The target is the IIA subunit of a bacterial PTS fructose transporter, part of a system that couples sugar uptake to phosphorylation. The site is a patch of loops and helices, with hydrophobic side chains bordered by polar and charged ones. The binder is a helical minibinder of 84 residues. Every structure and binding outcome here comes from computation, not experiment.

Target sequence: MSVLLNTELTNVNAEAADRDQVLTAMAHQLDESGVTNAGFLEALLKREENYPTGLPISGGVAIPHTDPQYVTRDALAVTTLRTPVLFGQMGGSEEDEVSVSVVILMALSNADDHLSMLQNIVKSIQDGDLMKTIRNAAEPEEIVSLVRAMIPSDTEAA

Starting binder sequence: SEEERIYRYLLKAKKRLEEILENHGDLLSESAKKYIEEVIEQIKRIDEDNIEEIMEKSLWESVLAAIEKIEGEIIARRRRRRRQ

The predicted pose of the binder on its target:
């Protein structure tokens, strides 16, 4: 179970006017990497609108994702934002918003792995020092290294 | 404080989990319902005197996993019903 995570799926100090611009840019990167099916972006935007993923910890993190049917290969895309962007709060009401500085988009093709990946990412983003390092990273390679440490090693390289 | 912010978030999440069990329980598997009920009970045990337990017991992770599981099952069941 390898997860594609590289500098081509990583944006440092990005600017965006709103949530949908961030998600659109990240979905395009995933499409260019060949890991998503047609309809991924529309499903992603709809899911985030209806089931927001903003988390009000560690400087604001969002973990957007959509149905596995739109994903052909597991991947994570990461964007750090120069100016925070508002996302709805995960598990909140319509009025609850989070100023998000880091977006970790999960593209997972297997429903059975979905909860465990979310749990691994959430466990790591509770570390405020880690997330501050990610937000302050100047190079995408540093972000890739830090985020790769959030997910468990697997045996696929062997 | 960060702990107080997370606690207030968990209280909102608990309310949402309770609402979904009440209003959409028919869309959830029995294992999902049991997991969510356990998470709700864990949140109920947190107050100002033991707020640090949120991080120490991985409650934060459990709550977000519960929310994700609920949302995934609701979406899947709605898709299945439309196809019928």
């Amino acid at each position: 179970m390898s997860v594609l995570l590289n500098t081509e799926l990583t944006n440092v100090n990005a600017e965006a006017a709103d949530r949908d611009q961030v998600l659109t840019a990240m979905a395009h990167q995933l499409d260019e990497s060949g890991v998503t099916n047609a309809g991924f972006l529309e499903a992603l935007l709809k899911r985030e609108e209806n089931y927001p993923t903003g988390l009000p910890i560690s400087g604001g993190v969002a973990i957007p994702h959509t149905d596995p049917q739109y994903v052909t290969r597991d991947a994570l895309a990461v964007t750090t934002l120069r100016t925070p962007v508002l996302f709805g709060q995960m598990g909140g009401s319509e009025e609850d918003e989070v100023s998000v500085s880091v977006v970790i988009l999960m593209a997972l093709s297997n429903a059975d792995d979905h909860l465990s990946m979310l749990q691994n990412i959430v466990k790591s983003i509770q570390d405020g020092d880690l997330m501050k390092t990610i937000r302050n990273a100047a190079e995408p390679e540093e972000i890739v290294s830090l985020v790769r440490a959030m997910i468990p090693s697997d045996t696929e390289a062997a | 404080s960060e702990e107080e912010r997370i606690y207030r978030y968990l209280l909102k999440a608990k309310k949402r989990l309770e609402e979904i069990l009440e209003n959409h329980g028919d869309l959830l598997s029995e294992s999902a319902k049991k997991y969510i009920e356990e998470v709700i009970e864990q949140i109920k045990r947190i107050d100002e005197d033991n707020i640090e337990e949120i991080m120490e017991k991985s409650l934060w992770e459990s709550v977000l996993a519960a929310i994700e599981k609920i949302e995934g099952e609701i979406i899947a069941r709605r898709r299945r019903r439309r196809r019928q």

The binder meets the site mainly through helices 1 and 4. Each variant edits the incumbent, the best design so far, and is compared with it.

## Glu71→Lys

Binder Glu71, on helix 4, rests against target Tyr51. Would Glu71→Lys hurt the binder's grip?

Yes, predicted binding is much weaker, and the starting design stays. No reliable pose emerges. Target Arg47 is nearby, so repulsion between positive charges is a plausible cause.

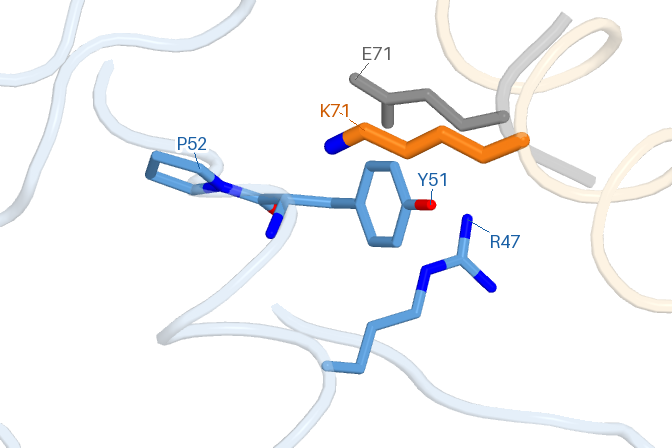
Glu71→Lys laid onto the incumbent's pose near target Arg47 and Tyr51, with the old side chain gray, the new one orange and target residues blue. Throughout, dashed lines are the polar contacts of just the one model drawn; the description keeps to bonds found in a majority of the models.

## Tyr35→Ile, Glu68→Ile and Ile74→Gln

Binder Tyr35, on helix 2, has no lasting target contact, and Ile74 grazes target Tyr51. Glu68, on helix 4, forms a salt bridge with target Arg47, hydrogen-bonds to His65 and touches Leu115 and Leu118. True or false: with Tyr35→Ile, Glu68→Ile and Ile74→Gln, the binder holds less well?

True, and by a large predicted margin, with no dependable pose. Isoleucine cannot reproduce Glu68's polar bonds, which makes that edit a suspect, though it is not tested alone.

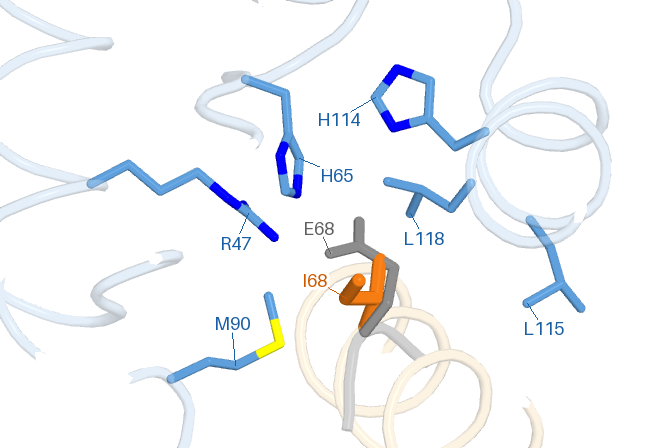
Glu68→Ile with target Arg47, His65, Leu115 and Leu118.

## Arg5→Leu, Glu68→Arg and Glu71→Met

Binder Arg5, on helix 1, touches target Pro56, while Glu68 pairs with target Arg47 and Glu71 meets Tyr51. What outcome is expected from Arg5→Leu, Glu68→Arg and Glu71→Met?

Binding is likely to be severely impaired, and the model finds no convincing placement. Removing both acids and adding a positive charge near target Arg47 may be responsible, but the edits cannot be separated.

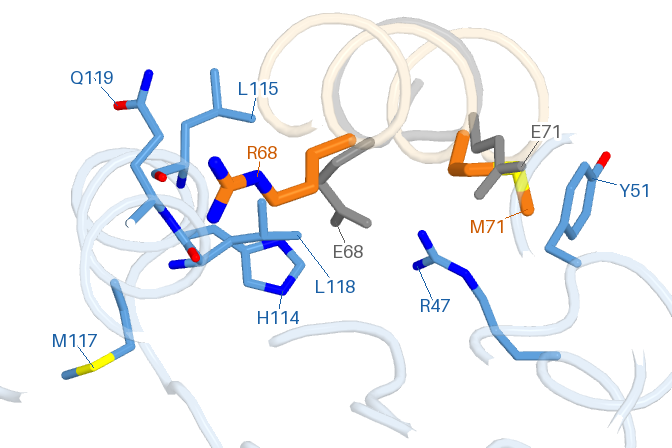
Glu68→Arg and Glu71→Met laid onto the incumbent's pose near target Arg47, Tyr51 and Leu115.

## Glu2→Met, Ile74→Ser and Arg79→Lys

Binder Glu2 touches target Ile57 and hydrogen-bonds to the Ser58 backbone. Ile74 skims target Tyr51, and Arg79 forms a salt bridge with target Asp67. What happens with Glu2→Met, Ile74→Ser and Arg79→Lys?

Predicted binding falls sharply, leaving no trustworthy pose. Methionine's side chain cannot replace the hydrogen bond, and serine favors helices less than isoleucine, but the cause remains uncertain.

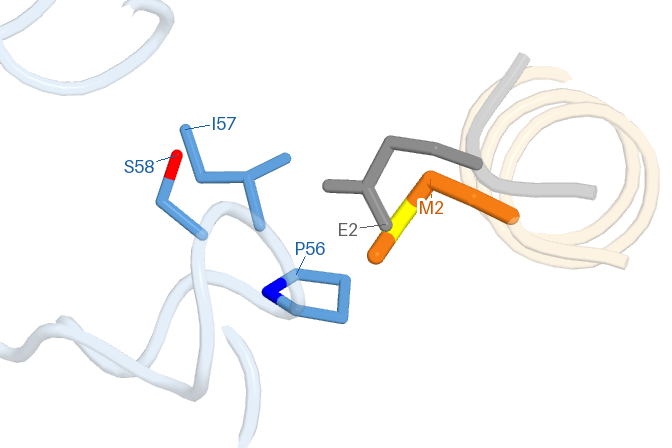
Glu2→Met with target Pro56, Ile57 and Ser58.

## Trp60→Leu

Binder Trp60, on helix 4, lies against target Leu55, Ile57, Val122 and Gln126. Would Trp60→Leu weaken the grip?

No, it greatly improves predicted binding, and this variant becomes the incumbent. Leu60 keeps only target Val122 and Gln126, but helix 1 gains contacts: Glu2 with target Ser58, Ile6 with Gln126 and Tyr9 with Leu55, although Tyr9 stops pressing on Met90. The smaller side chain probably lets the binder settle more closely.

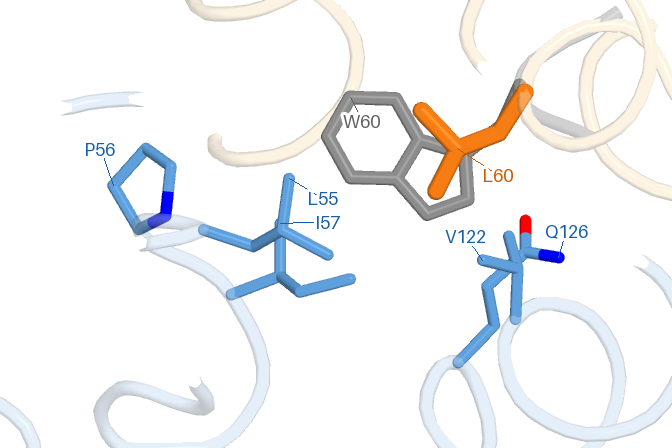
Trp60→Leu with target Leu55, Ile57, Val122 and Gln126.

## Arg5→Glu

Binder Arg5 now only brushes target Pro56. True or false: Arg5→Glu leaves the binder worse off?

False; it is predicted to bind about as well, and the edit is not kept. Glu5 touches target Ile57 and hydrogen-bonds to the Ser58 backbone, while binder Glu2 loses its hold on Ser58. One glutamate seems simply to take over from the other.

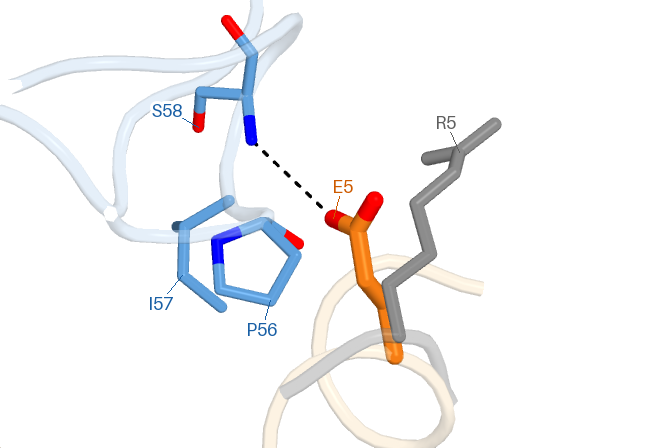
Arg5→Glu with target Pro56, Ile57 and Ser58.

## Leu60→Val

Binder Leu60 sits against target Val122 and Gln126. How is Leu60→Val expected to compare with the incumbent?

Binding is likely impaired, so leucine stays. Val60 reaches target Gln126 but not Val122. Binder Tyr9 regains target Met90, but Glu2 loosens on Ser58 and Ile6 leaves Gln126. Valine appears too short for a space that tryptophan overfills.

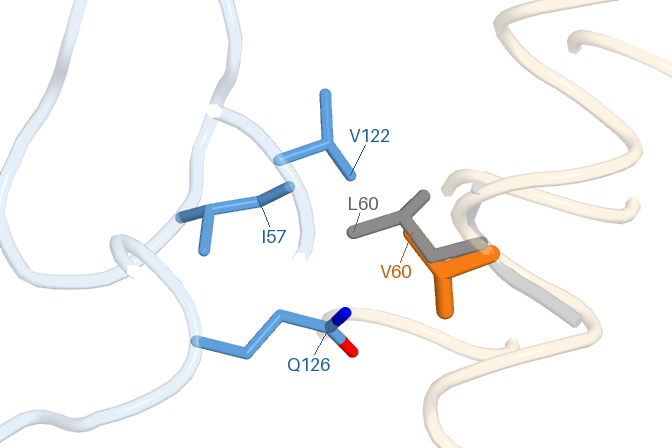
Leu60→Val with target Ile57, Val122 and Gln126.

## Leu64→Phe

Binder Leu64, on helix 4, nestles among target Leu55, Met90 and Val122. What does Leu64→Phe do to binding?

Predicted binding drops steeply. Phe64 touches the same residues, yet binder Glu2 loses contacts with target Ser58, and Ile6 with Gln126. The ring suits this hydrophobic pocket chemically, but its bulk probably props the binder away.

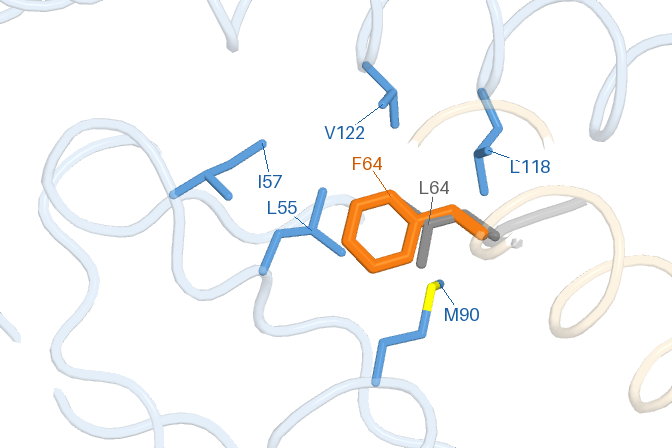
Leu64→Phe with target Leu55, Met90 and Val122.

## Glu71→Tyr

In the incumbent, binder Glu71 forms a salt bridge with target Arg47 as well as touching Tyr51. Would Glu71→Tyr cost the binder its grip?

No, predicted binding holds steady, and the incumbent remains. Tyr71 keeps the contact with target Tyr51 and hydrogen-bonds to the Gly91 backbone. That bond may offset the lost salt bridge, so a negative charge seems optional here.

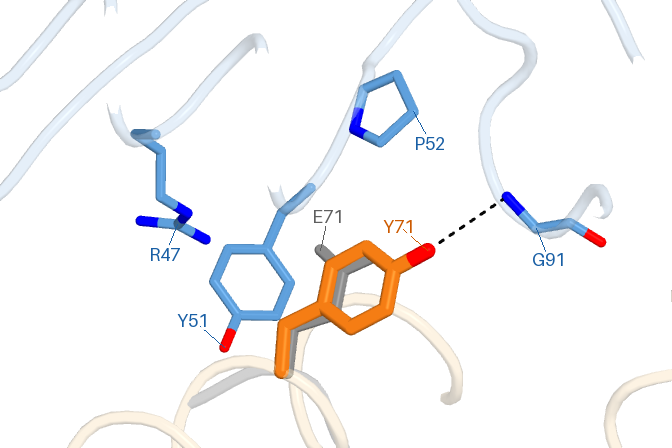
Glu71→Tyr with target Arg47, Tyr51 and Gly91.

## Tyr9→Glu, Ile67→His and Glu71→Lys

Binder Tyr9 lies against target Leu55, Pro56 and Gln89 and hydrogen-bonds to the Met90 backbone. Ile67 covers target Met90 and Gly91, and Glu71 engages Arg47 and Tyr51. True or false: Tyr9→Glu, Ile67→His and Glu71→Lys weaken binding?

True, predicted binding is far poorer, with no credible pose. Glu71→Lys alone does similar damage to the starting design. The other edits put polar groups against hydrophobic surface, but their share is unknown.

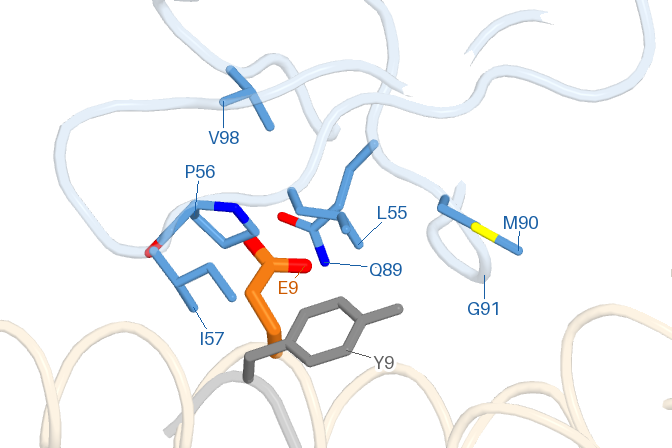
Tyr9→Glu laid onto the incumbent's pose near target Leu55, Pro56, Gln89 and Met90.

## Leu60→Met, Leu64→Trp and Arg79→Lys

Binder Leu60 meets target Val122 and Gln126, Leu64 meets Leu55, Met90 and Val122, and Arg79 pairs with Asp67. What is the outlook for Leu60→Met, Leu64→Trp and Arg79→Lys?

Binding is likely much impaired. Lys79 keeps the salt bridge, Met60 just grazes target Gln126, and Trp64 adds target Ile57. Helix 1 loses the same contacts as with Phe64, which suggests crowding at position 64 without isolating it.

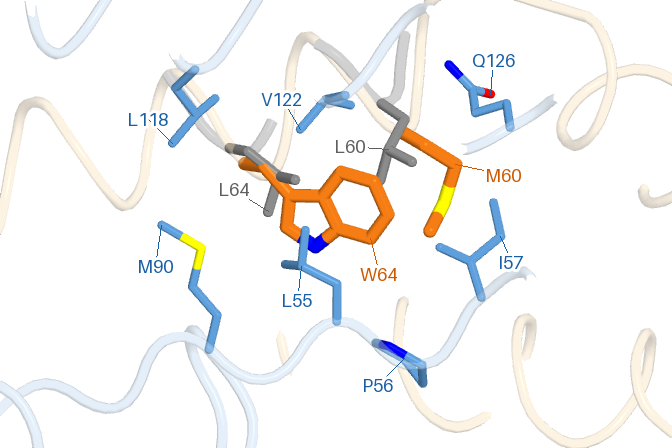
Leu64→Trp and Leu60→Met with target Leu55, Ile57, Met90, Val122 and Gln126.

## Ile74→Trp

Binder Ile74, on helix 4, makes only glancing contact with target Tyr51. What happens with Ile74→Trp?

Predicted binding stays put, and the edit is dropped. Trp74 meets target Tyr51 just as lightly, while binder Arg16 loses touch with target Gly91. This position probably lies too near the rim for extra bulk to matter.

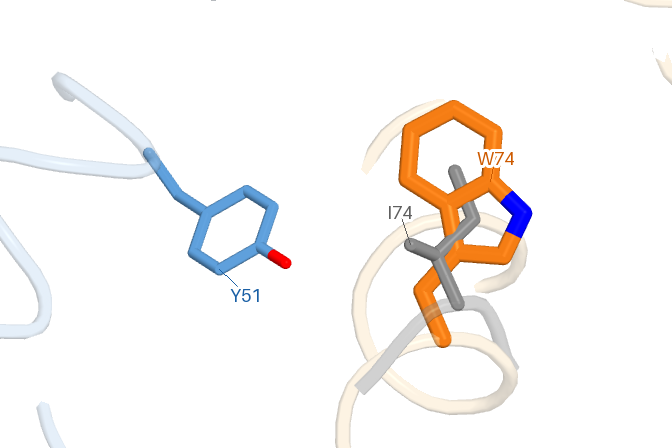
Ile74→Trp with target Tyr51.

## Leu60→Glu

Binder Leu60 contacts target Val122 and Gln126. Would Leu60→Glu harm binding?

Yes, predicted binding is far weaker, and no dependable pose is found. Burying a charge against target Val122 would strip it of water without supplying an opposite charge, a likely reason for the loss.

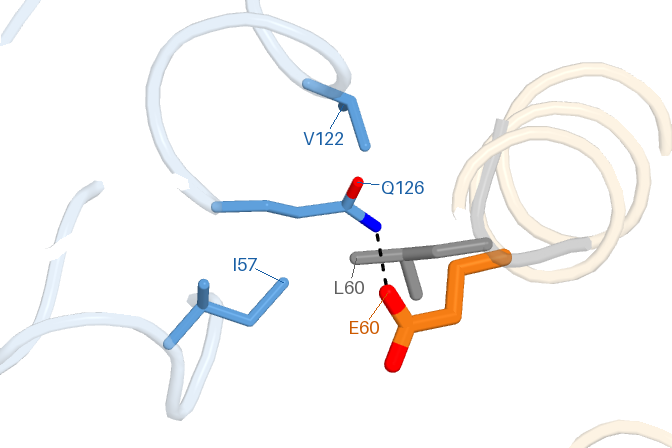
Leu60→Glu with target Ile57, Val122 and Gln126.

## Tyr9→Trp

Binder Tyr9 touches target Leu55, Pro56 and Gln89 and bonds to the Met90 backbone. True or false: with Tyr9→Trp, the binder falls behind the incumbent?

True, it is predicted to bind much less well. Trp9 preserves those contacts, and binder Lys12 gains packing with target Asp96, but Glu2 loosens on target Ser58 and Ile6 leaves Ile57. The larger ring may displace the start of helix 1, though the contacts hardly explain so large a drop.

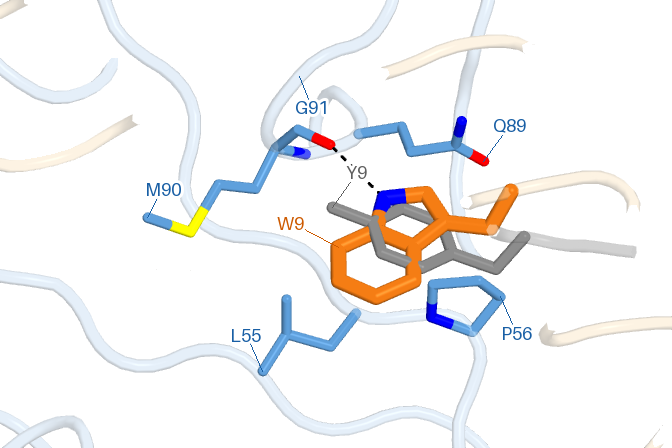
Tyr9→Trp with target Leu55, Pro56, Gln89 and Met90.

## Glu61→Leu

Binder Glu61, on helix 4, lies along target Gln119, Val122 and Lys123 and hydrogen-bonds to Gln126. What is expected of Glu61→Leu?

Binding is likely impaired, so glutamate stays. Leu61 retains the packing but not the hydrogen bond. Binder Ala65 also leaves target Gln119, and Glu68 leaves Leu115 and Leu118. This largely polar stretch seems to prefer a polar partner.

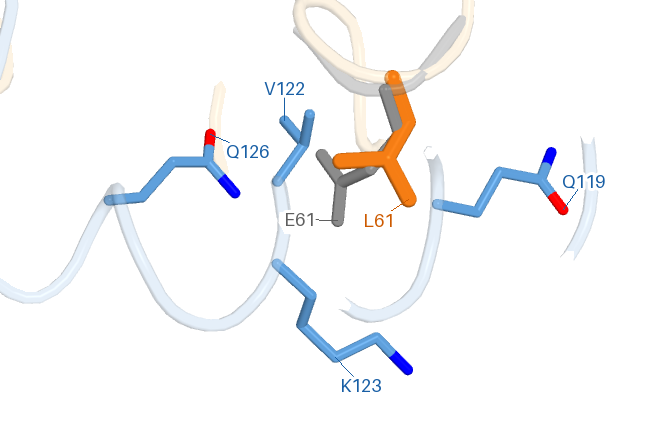
Glu61→Leu with target Gln119, Val122, Lys123 and Gln126.

## Leu64→Val, Glu71→Asp and Arg78→Glu

Binder Leu64 sits among target Leu55, Met90 and Val122, Glu71 engages Arg47 and Tyr51, and Arg78 hydrogen-bonds to Tyr51. What follows from Leu64→Val, Glu71→Asp and Arg78→Glu?

Predicted binding increases, and all three edits are kept. Val64 holds the same neighbors and adds target Leu118. Asp71 keeps target Tyr51 but lacks the salt bridge, and Glu78 only skims Tyr51. Binder Glu61 gains a backbone hydrogen bond to target Gln119 and leaves Val122. A closer fit at position 64 or less positive charge near target Arg47 could help, but no single edit can be credited.

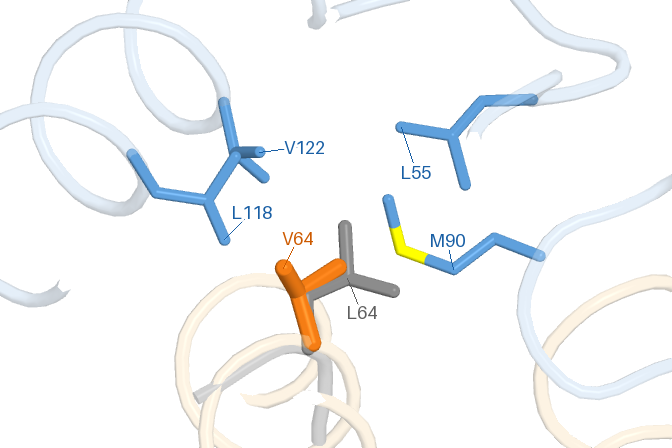
Leu64→Val with target Leu55, Met90, Leu118 and Val122.

## What the target wants

The best design carries Trp60→Leu, Leu64→Val, Glu71→Asp and Arg78→Glu. Its modelled interface is confident, and its predicted binding is far better than the starting design's.

Final binder sequence: SEEERIYRYLLKAKKRLEEILENHGDLLSESAKKYIEEVIEQIKRIDEDNIEEIMEKSLLESVVAAIEKIDGEIIARERRRRRQ

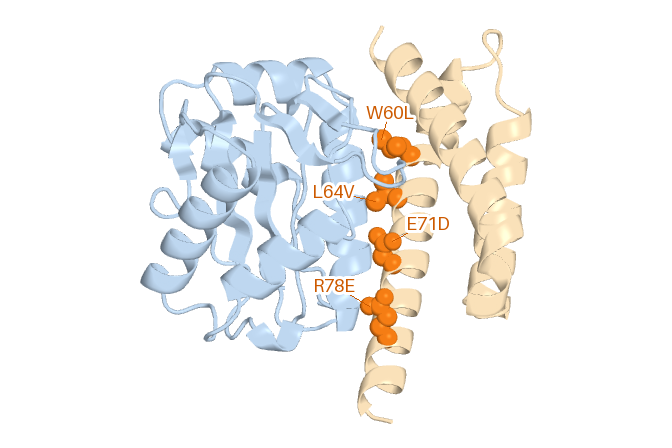
The final complex, with the target pale blue, the binder pale orange and side chains that differ from the start as orange spheres.

The predictions favor modest aliphatic side chains over target Leu55, Met90 and Val122: leucine at binder position 60, and valine or leucine at 64. On helix 1, they favor tyrosine at 9 and appear to favor a glutamate within reach of target Ser58.

Around this core, they favor Glu61 facing target Lys123 and Gln126. Binder Glu68 at target Arg47 and His65, Ile67 at Met90, and Arg79 at Asp67 also carry the modelled interface, though none is edited alone. Position 71 accommodates an acid or tyrosine, and positions 5 and 74 tolerate some change.

The predictions disfavor large rings at binder positions 60 and 64, valine or glutamate at 60, tryptophan at 9, leucine at 61 and lysine at 71. Here, a side chain that lets both helices settle seems to matter more than one that touches the most target surface.